The binder covers a largely nonpolar surface of an exonuclease domain-containing protein from Alphaproteobacteria, formed by proline-containing loops and the neighbouring stretches of helix and strand. It is a nanobody (VHH) of 119 residues, and it meets this surface with its framework as well as its CDR loops. All structures here are models, and every change in binding is a computed prediction that has not been checked by experiment.

Target sequence: MLKRKAADVIASLPWPLVMIDFEASSLDPAGYPIEVGLAVWPRPDEPIKGWSALICPTKAWIRDGHWSPASAKVHGLHGRDLVASGWPAERVARTLNAVVWPCGTAWCDGGPYDAQWARMLFRAANVGPTFVLDDWHRLAMTLGKVARERALTRLICRPAKHRARADAEQLLLALADAAEIEVGPVEDLNVARA

Starting nanobody: QVQLVESGGGLVQAGGSLRLSCAASGSTFRILAMGWYRQAPGKQRELVAAINEGGSTKYADSVKGRFTISRDNAKNTVYLQMNSLKPGDTAVYYCNLKVDEDGLFNNYWGQGTQVTVSS

A model of the two together, with the target as the first chain:
């Protein structure tokens, strides 16, 4: 009975299911996004697919923003790597809009932090999002206690990665655990050029 | 504050056509995207077709070439023209709207309209 309720809830979500995670220069209010990751579950009988990109900071972010040495130790990223290898904000934002699909939802577990970093990204890109962010923890509360505990057990027991793609993938895998759906290995998501 | 009114569903023979409409009304808002989802009994609710603010469209593979999404910006209305309907298209169809309400991004769902395709 409880297993069936969680599966019904998950079936009525807006598929494809998408999880998003950001890494940032700092948790200070002046922090800015430096990496974004997506995990996509197209259908229950298909593999989860992941993608990420580094984000080249804008001149304004570098000038006015905060870079935390403590955060850098966690994610291992350096500002010069972001400038050299990061995607421009517009390319990242357009890719997010393309992957999530118009009228899609992307869930995240960072609450106001992920929401703020997404707003900074889309504002810098001068592109409006075609999807909304929603709170993964609020979603988990709808699953029922037993299913929610299965999902949370995965998140508690996973190794700390602190890289955006890997963290987004764990949110989807936790949802699959709640529904007791076995999924195969995560695959790479191929993104079209913006 | 946004209300969605769906119409156009019903019973149709295989090979037939239907046109769904979804009109948005309410407070001041900027439409970011409009689209249609569908859910059959025992299946997941899946995105069928969507159109963004710039007019770019996306379709599920199962409906590509048979369904066409369009919108009328003056009426804040999205349409789904469904041609060459198959029994597998039977589902409740839901309109969905993503909006920017003064910097707050929200979404709204219609109540759903039944489409039944008989063999």
């Amino acid at each position: 009975m409880l297993k069936r309720k969680a599966a019904d809830v998950i079936a009525s979500l807006p598929w494809p299911l998408v999880m998003i995670d950001f890494e940032a220069s700092s948790l200070d209010p002046a922090g800015y996004p430096i990496e974004v990751g997506l995990a996509v579950w197209p259908r229950p009988d298909e593999p989860i697919k992941g993608w990420s990109a580094l984000i080249c900071p804008t001149k304004a972010w570098i000038r006015d923003g905060h870079w935390s040495p403590a955060s850098a130790k966690v994610h291992g990223l350096h500002g010069r790597d972001l400038v050299a290898s990061g995607w421009p904000a517009e390319r990242v934002a357009r890719t997010l809009n393309a992957v999530v699909w118009p009228c899609g939802t992307a869930w995240c577990d960072g609450g106001p932090y992920d929401a703020q970093w997404a707003r900074m990204l889309f504002r810098a890109a001068n592109v409006g999002p075609t999807f909304v962010l929603d709170d993964w923890h609020r979603l988990a509360m709808t699953l029922g206690k037993v299913a929610r505990e299965r999902a949370l057990t995965r998140l508690i027991c996973r190794p700390a990665k602190h890289r955006a793609r890997a963290d987004a993938e764990q949110l989807l895998l936790a949802l699959a655990d709640a529904a007791e759906i076995e999924v195969g290995p995560v695959e790479d998501l191929n993104v079209a050029r913006a | 504050q946004v209300q969605l009114v769906e119409s156009g569903g019903g019973l149709v023979q295989a090979g037939g056509s239907l046109r769904l409409s979804c009109a948005a009304s309410g407070s001041t808002f900027r439409i970011l995207a409009m689209g249609w989802y569908r859910q059959a009994p025992g299946k997941q609710r899946e995105l069928v077709a969507a159109i963004n603010e710039g007019g770019s469209t996306k379709y599920a593979d199962s409906v590509k070439g048979r369904f066409t999404i369009s919108r009328d910006n003056a009426k804040n209305t999205v349409y789904l023209q469904m041609n060459s309907l198959k029994p597998g298209d039977t589902a409740v169809y839901y309109c969905n709207l993503k909006v920017d309400e003064d910097g707050l991004f929200n979404n709204y769902w219609g109540q759903g309209t039944q489409v039944t395709v008989s063999s």

Numbering is sequential along each chain and follows no antibody scheme. In the starting model, binder Arg45 and Leu47 form backbone hydrogen bonds with the target segment from Ala11 to Trp15. Binder Ala33, Tyr37, Ala50, Asn52 and Lys58 gather around the target loop from Trp101 to Cys103, while CDR3 reaches toward target Pro129 and Val132. Edits always refer to the binder. Each candidate is made from, and compared with, the template, meaning the best design at that point.

Candidate 1, p.Gly35Asp + p.Asn52Phe + p.Tyr59Leu, scores far below the template. In the template, CDR1 Gly35 lies at the edge of target Cys103, CDR2 Asn52 rests against target Pro102, and CDR2 Tyr59 grazes target Trp101. The candidate yields no reliable binding arrangement. A buried charge at 35 or a bulky ring at 52 could disturb the fit around this loop, but the edits cannot be separated. None is kept.

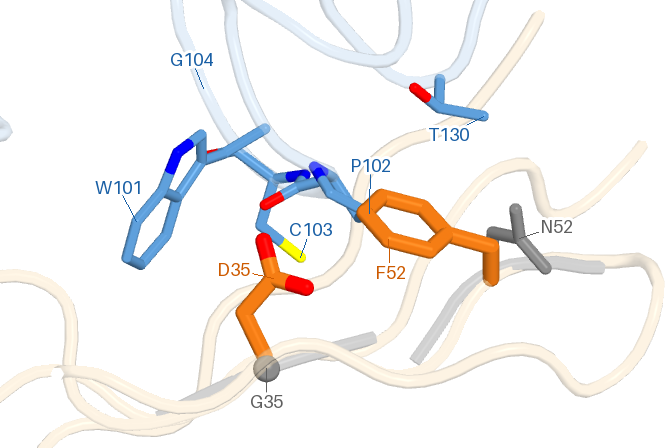
p.Asn52Phe and p.Gly35Asp laid onto the template's pose near target Trp101 to Gly104, with old side chains in gray, new ones in orange and target residues in blue. Each close-up shows one of several predicted models, with close polar atoms joined by dashes; the text follows the consensus of the predictions, so the two can differ.

Candidate 2, p.Lys98Ala + p.Asn107Asp, is predicted to destabilize the complex severely. Lys98 in CDR3 donates a hydrogen bond to the backbone of target Cys103 and lies against Cys103, Gly104 and Val132, while binder Asn107 only brushes Val132. The candidate cannot be placed with confidence. Alanine cannot make the lysine's bond, and aspartate brings a charge close to a nonpolar valine, so either might contribute. The template stands.

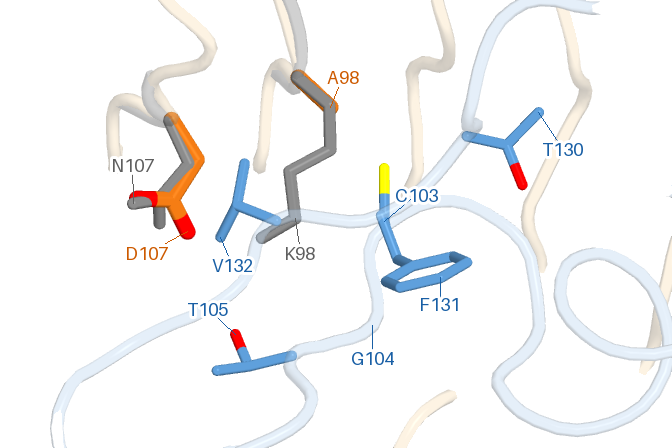
p.Lys98Ala and p.Asn107Asp laid onto the template's pose beside target Cys103, Gly104 and Val132.

With candidate 3, p.Leu32Asn + p.Phe105Leu, predicted binding is improved. CDR1 position 32 stays peripheral, its light contact with target Pro129 and Thr130 narrowing to Pro129. In CDR3, Phe105 sat against target Pro129, whereas Leu105 settles on Thr130 and Phe131. Binder Lys98 also loses its contact with target Gly104. The smaller, flexible leucine may suit this stretch better than a rigid ring, although this comparison cannot assign the gain to one edit. Both enter the template.

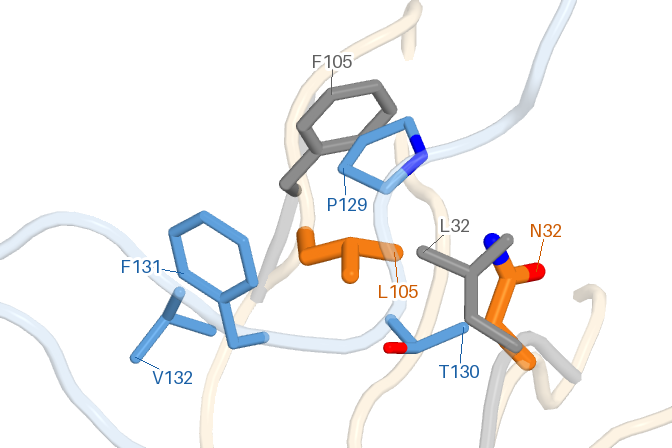
p.Phe105Leu and p.Leu32Asn beside target Pro129, Thr130, Phe131 and Val132.

Candidate 4, p.Asn32Leu + p.Leu104Thr, leaves predicted binding essentially unchanged. The restored Leu32 skims target Pro129 just as asparagine does. In CDR3, Leu104 leans on target Arg119, and the shorter threonine makes no lasting contact. Unless the two edits offset each other, neither the side chain at 32 nor this leucine contact counts for much. Neither edit is adopted.

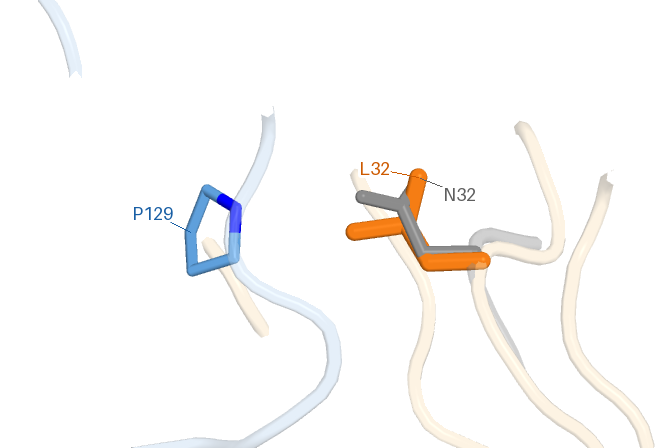
p.Asn32Leu next to target Pro129.

Candidate 5, p.Leu104Trp, scores about level with the template. Tryptophan lies against target Arg119, as leucine does, and finds no further partner. An indole ring can stack on an arginine side chain, but in this setting the added surface brings no predicted benefit. Leu104 stays.

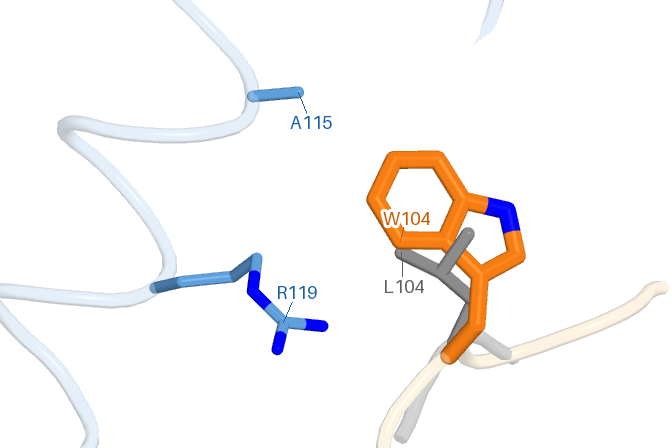
p.Leu104Trp near target Ala115 and Arg119.

For candidate 6, p.Gly54Ser, predicted binding is again about the same. This CDR2 position has no steady contact with the target as either glycine or serine, which is consistent with a small side chain being tolerated away from the interface. The edit is not carried forward.

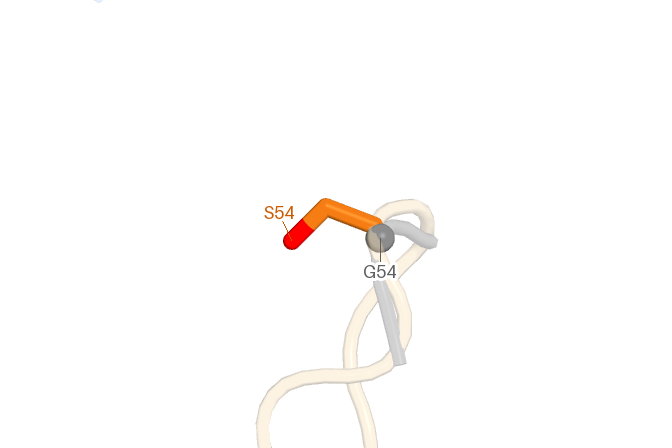
p.Gly54Ser, with no target residue close enough to be drawn.

Candidate 7, p.Leu105Phe, is expected to be a much weaker binder. The template's leucine sits on target Thr130 and Phe131, and restoring the ring leaves the nanobody without a dependable pose. As a single edit, this shows that leucine is strongly preferred in the present template. The starting design does accommodate Phe105 alongside Leu32, so the size of the penalty appears to depend on context. Leu105 is retained.

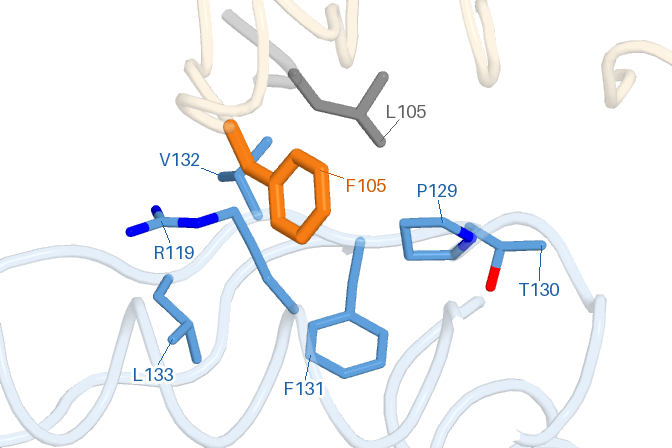
p.Leu105Phe beside target Arg119 and the stretch from Pro129 to Leu133.

Candidate 8, p.Lys98His + p.Gly103Leu, is predicted to weaken binding sharply. In the template, Lys98 bonds to the backbone of target Cys103 and contacts Val132, and binder Gly103 in CDR3 just reaches target Arg119. No trustworthy complex emerges for the candidate. Histidine is shorter and stiffer than lysine, and replacing glycine restricts the backbone shapes open to the loop. Either effect is plausible, and both edits are dropped.

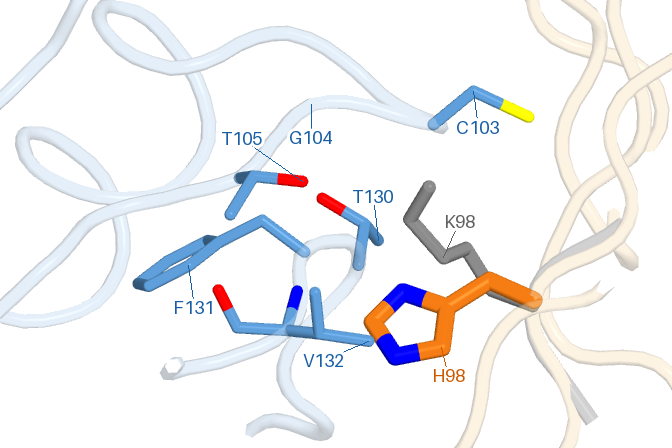
p.Lys98His laid onto the template's pose near target Cys103, Gly104 and Val132.

Candidate 9, p.Asn32Leu + p.Leu104Gln + p.Asn107Glu, falls far below the template. Beforehand, binder Asn32 grazes target Pro129, Leu104 contacts target Arg119, and Asn107 has no steady partner. Afterwards, the model offers no credible placement. Candidate 4 tolerates Leu32 and a polar residue at 104, so suspicion falls on Glu107, especially as candidate 2 also carries an acid there. Neither candidate isolates that edit, however. The template is unchanged.

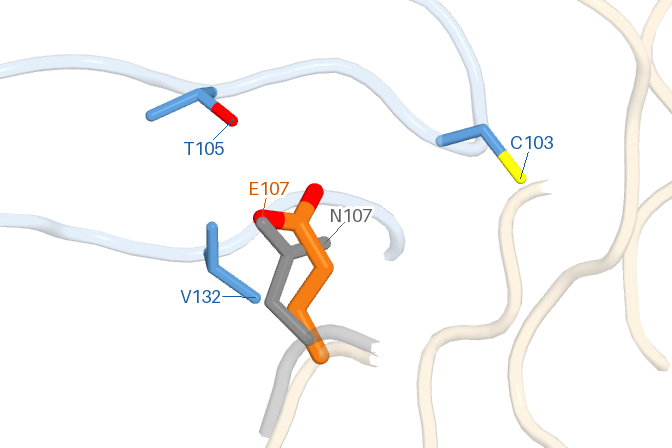
p.Asn107Glu laid onto the template's pose near target Cys103, Thr105 and Val132.

With candidate 10, p.Ala33Tyr + p.Leu105Ile, predicted binding is greatly reduced. CDR1 Ala33 fits against target Pro102 and Leu105 against target Thr130 and Phe131, while the candidate's position is too uncertain to assign contacts. Tyrosine may be too large for the space beside the proline, and isoleucine, which branches nearer the backbone, may not reproduce leucine's fit. Both edits are discarded.

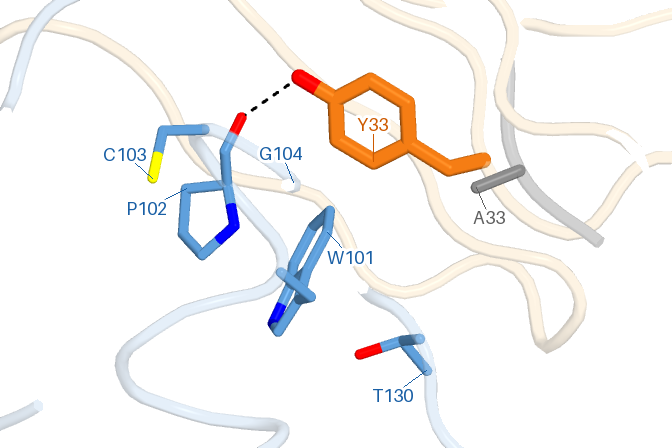
p.Ala33Tyr beside target Trp101 to Gly104 and Thr130.

Candidate 11, p.Lys98Gly + p.Leu104Trp + p.Asn106Thr, is predicted to strengthen binding. Gly98 gives up the lysine's hydrogen bond and keeps only a faint contact with target Cys103, and Thr106 brushes target Val132 as asparagine did. The main difference is at 104. Where leucine met only Arg119, tryptophan now nestles among target Ala118, Arg119, Phe122, Pro129, Phe131 and Leu133 and forms a hydrogen bond with the Phe131 backbone. The backbone of binder Asp102 also gains a hydrogen bond to target Arg119.

This mostly nonpolar pocket suits an indole, which offers both a broad ring face and a hydrogen-bond donor. Yet the same tryptophan is neutral in candidate 5, so the gain belongs to the combination. One inference is that Gly98, Thr106 or both let CDR3 rearrange and bring the ring into the pocket. The lysine's bond is evidently dispensable in this setting. All three edits pass into the template.

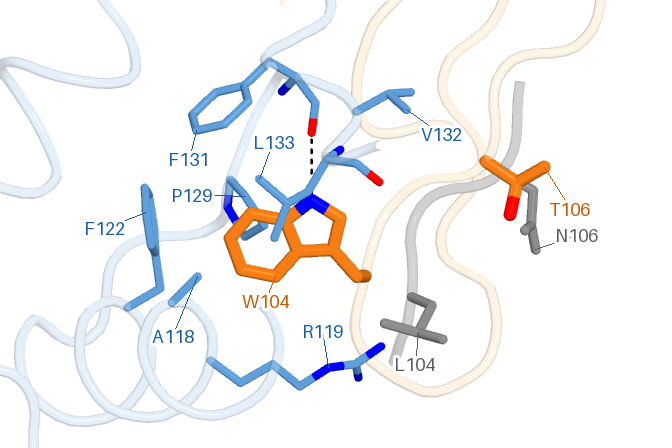
p.Leu104Trp and p.Asn106Thr with target Ala118, Arg119, Phe122, Pro129, Phe131, Val132 and Leu133.

Candidate 12, p.Asp100Phe, is predicted to destabilize the complex greatly. Neither side chain at this CDR3 position makes a steady target contact, but the edit has effects further along the loop. Binder Asp102 loses its backbone bond to target Arg119, and Leu105 loses a contact it has in the current template with target Pro129. Aspartate may therefore help to hold the loop's shape, or an exposed ring may favor another shape. Asp100 stays.

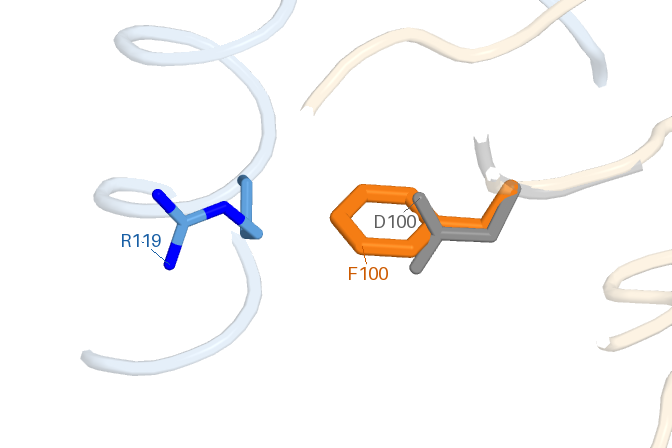
p.Asp100Phe near target Arg119, with the old binder laid onto the new pose.

Candidate 13, p.Asn52Asp, is expected to be a stronger binder. Both side chains rest against target Pro102, so the contacts do not explain the gain. The edit adds a negative charge at nearly constant size, which could alter longer-range electrostatics or the shape of CDR2. Asp52 joins the template.

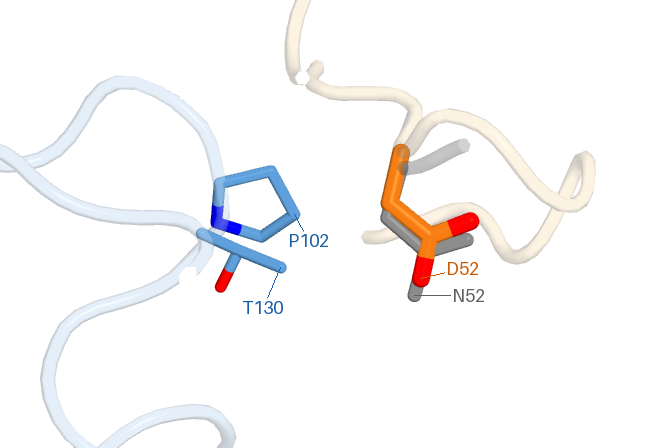
p.Asn52Asp beside target Pro102 and Thr130.

Candidate 14, p.Met34Phe + p.Trp104Leu + p.Asn107Leu, scores below the template. CDR1 position 34 stays at the margin of target Cys103. Leu104 reaches only target Ala115 and Arg119, giving up the rest of the pocket and the bond to Phe131. Leu107 keeps the asparagine's present contact with target Val132 and adds Cys103, and binder Asn96 gains a hydrogen bond to the Cys103 backbone. Meanwhile, binder Ala33 loses contact with Cys103, and the salt bridge between binder Glu46 and target Arg43 disappears. The vacated pocket is a likely cause of the decline, though it is not isolated. The edits are set aside.

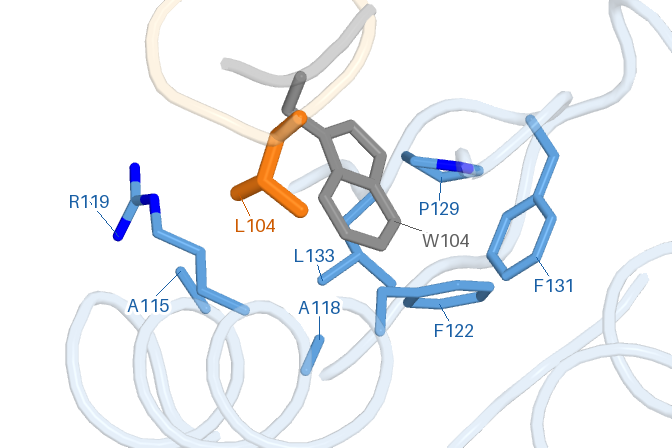
p.Trp104Leu with target Ala115, Ala118, Arg119, Phe122, Pro129, Phe131 and Leu133.

Candidate 15, p.Ser56Gly, has no appreciable effect on predicted binding. This CDR2 position makes no persistent contact before or after the edit, so the serine hydroxyl seems to contribute little. The template keeps Ser56.

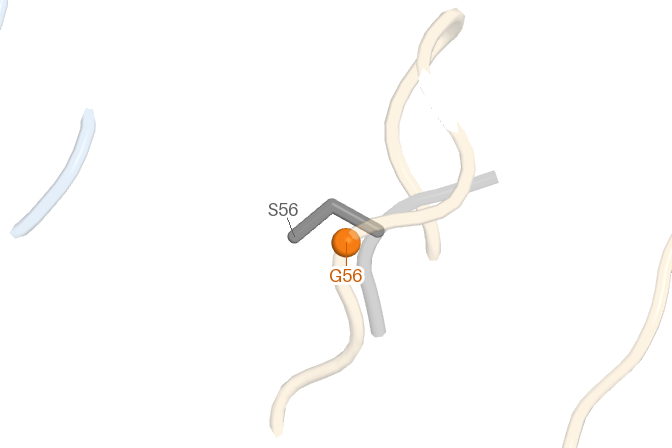
p.Ser56Gly, with no target residue near enough to be shown.

Candidate 16, p.Ala50Leu + p.Trp104Phe, is expected to bind far more weakly. In the template, CDR2 Ala50 sits against target Pro102 and Trp104 fills its pocket, but the candidate has no reliable docked structure. Leucine may crowd the proline, while phenylalanine is smaller than tryptophan and lacks the ring NH that could bond to the target Phe131 backbone. Their shares are unresolved, and neither edit is kept.

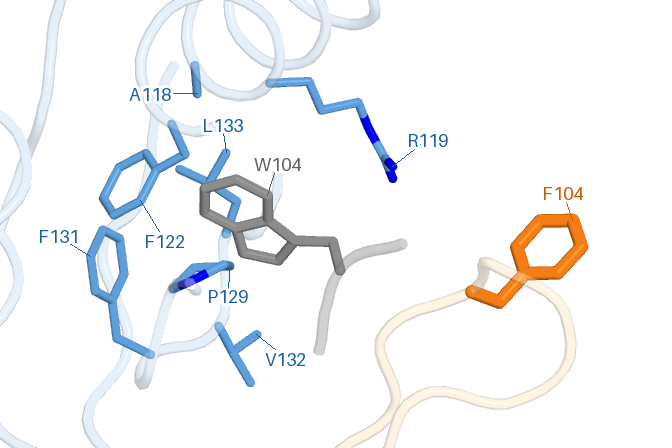
p.Trp104Phe laid onto the template's pose among target Ala118, Arg119, Phe122, Pro129, Phe131 and Leu133.

The best design overall is candidate 13, which carries p.Leu32Asn + p.Asn52Asp + p.Lys98Gly + p.Leu104Trp + p.Phe105Leu + p.Asn106Thr relative to the start. It scores far above the starting nanobody, and its interface is modelled with confidence.

Final sequence: QVQLVESGGGLVQAGGSLRLSCAASGSTFRINAMGWYRQAPGKQRELVAAIDEGGSTKYADSVKGRFTISRDNAKNTVYLQMNSLKPGDTAVYYCNLGVDEDGWLTNYWGQGTQVTVSS

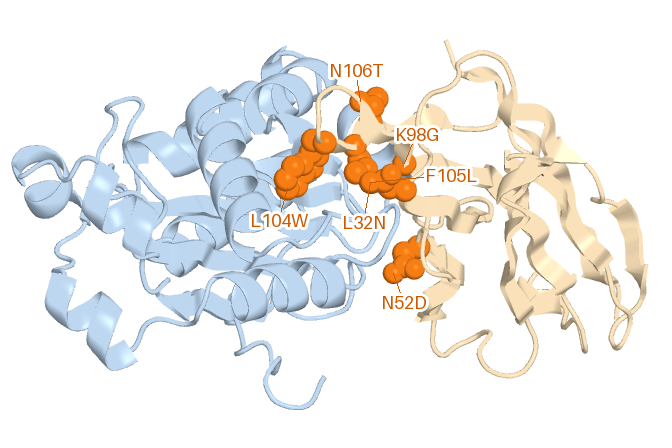
The whole final complex, with the target in pale blue, the binder in pale orange and the side chains that differ from the start as orange spheres.

Against this target, the predictions favor a CDR3 that places tryptophan at 104 in the pocket between target Phe122, Phe131 and their neighbours, a placement seen only together with Gly98 and Thr106. They also favor leucine at 105 along target Pro129 to Val132, and aspartate at 100, apparently to support the loop. Around target Pro102, the preferred set is compact: alanine at 33 and 50, and aspartate at 52.

The framework carries the rest of the modelled interface, although these positions are not varied here. Binder Arg45 and Leu47 pair through their backbones with target Ala11 and Trp15, Gln39 bonds to target Ser12, and the rings of Tyr37 and Trp109 cover target Pro14. Binder Glu46 supplies an acid for target Arg43, while Tyr37 and CDR2 Lys58 bond to the backbones of target Cys103 and Ala98, respectively.

Small changes at 54 and 56 appear neutral. The predictions argue most clearly against phenylalanine at 100 or 105. On the weaker evidence of combined edits, they also disfavor bulky side chains at 33, 50 or 52, an acid at 35 or 107, the loss of binder Gly103, and a smaller residue at 104 once tryptophan occupies the pocket.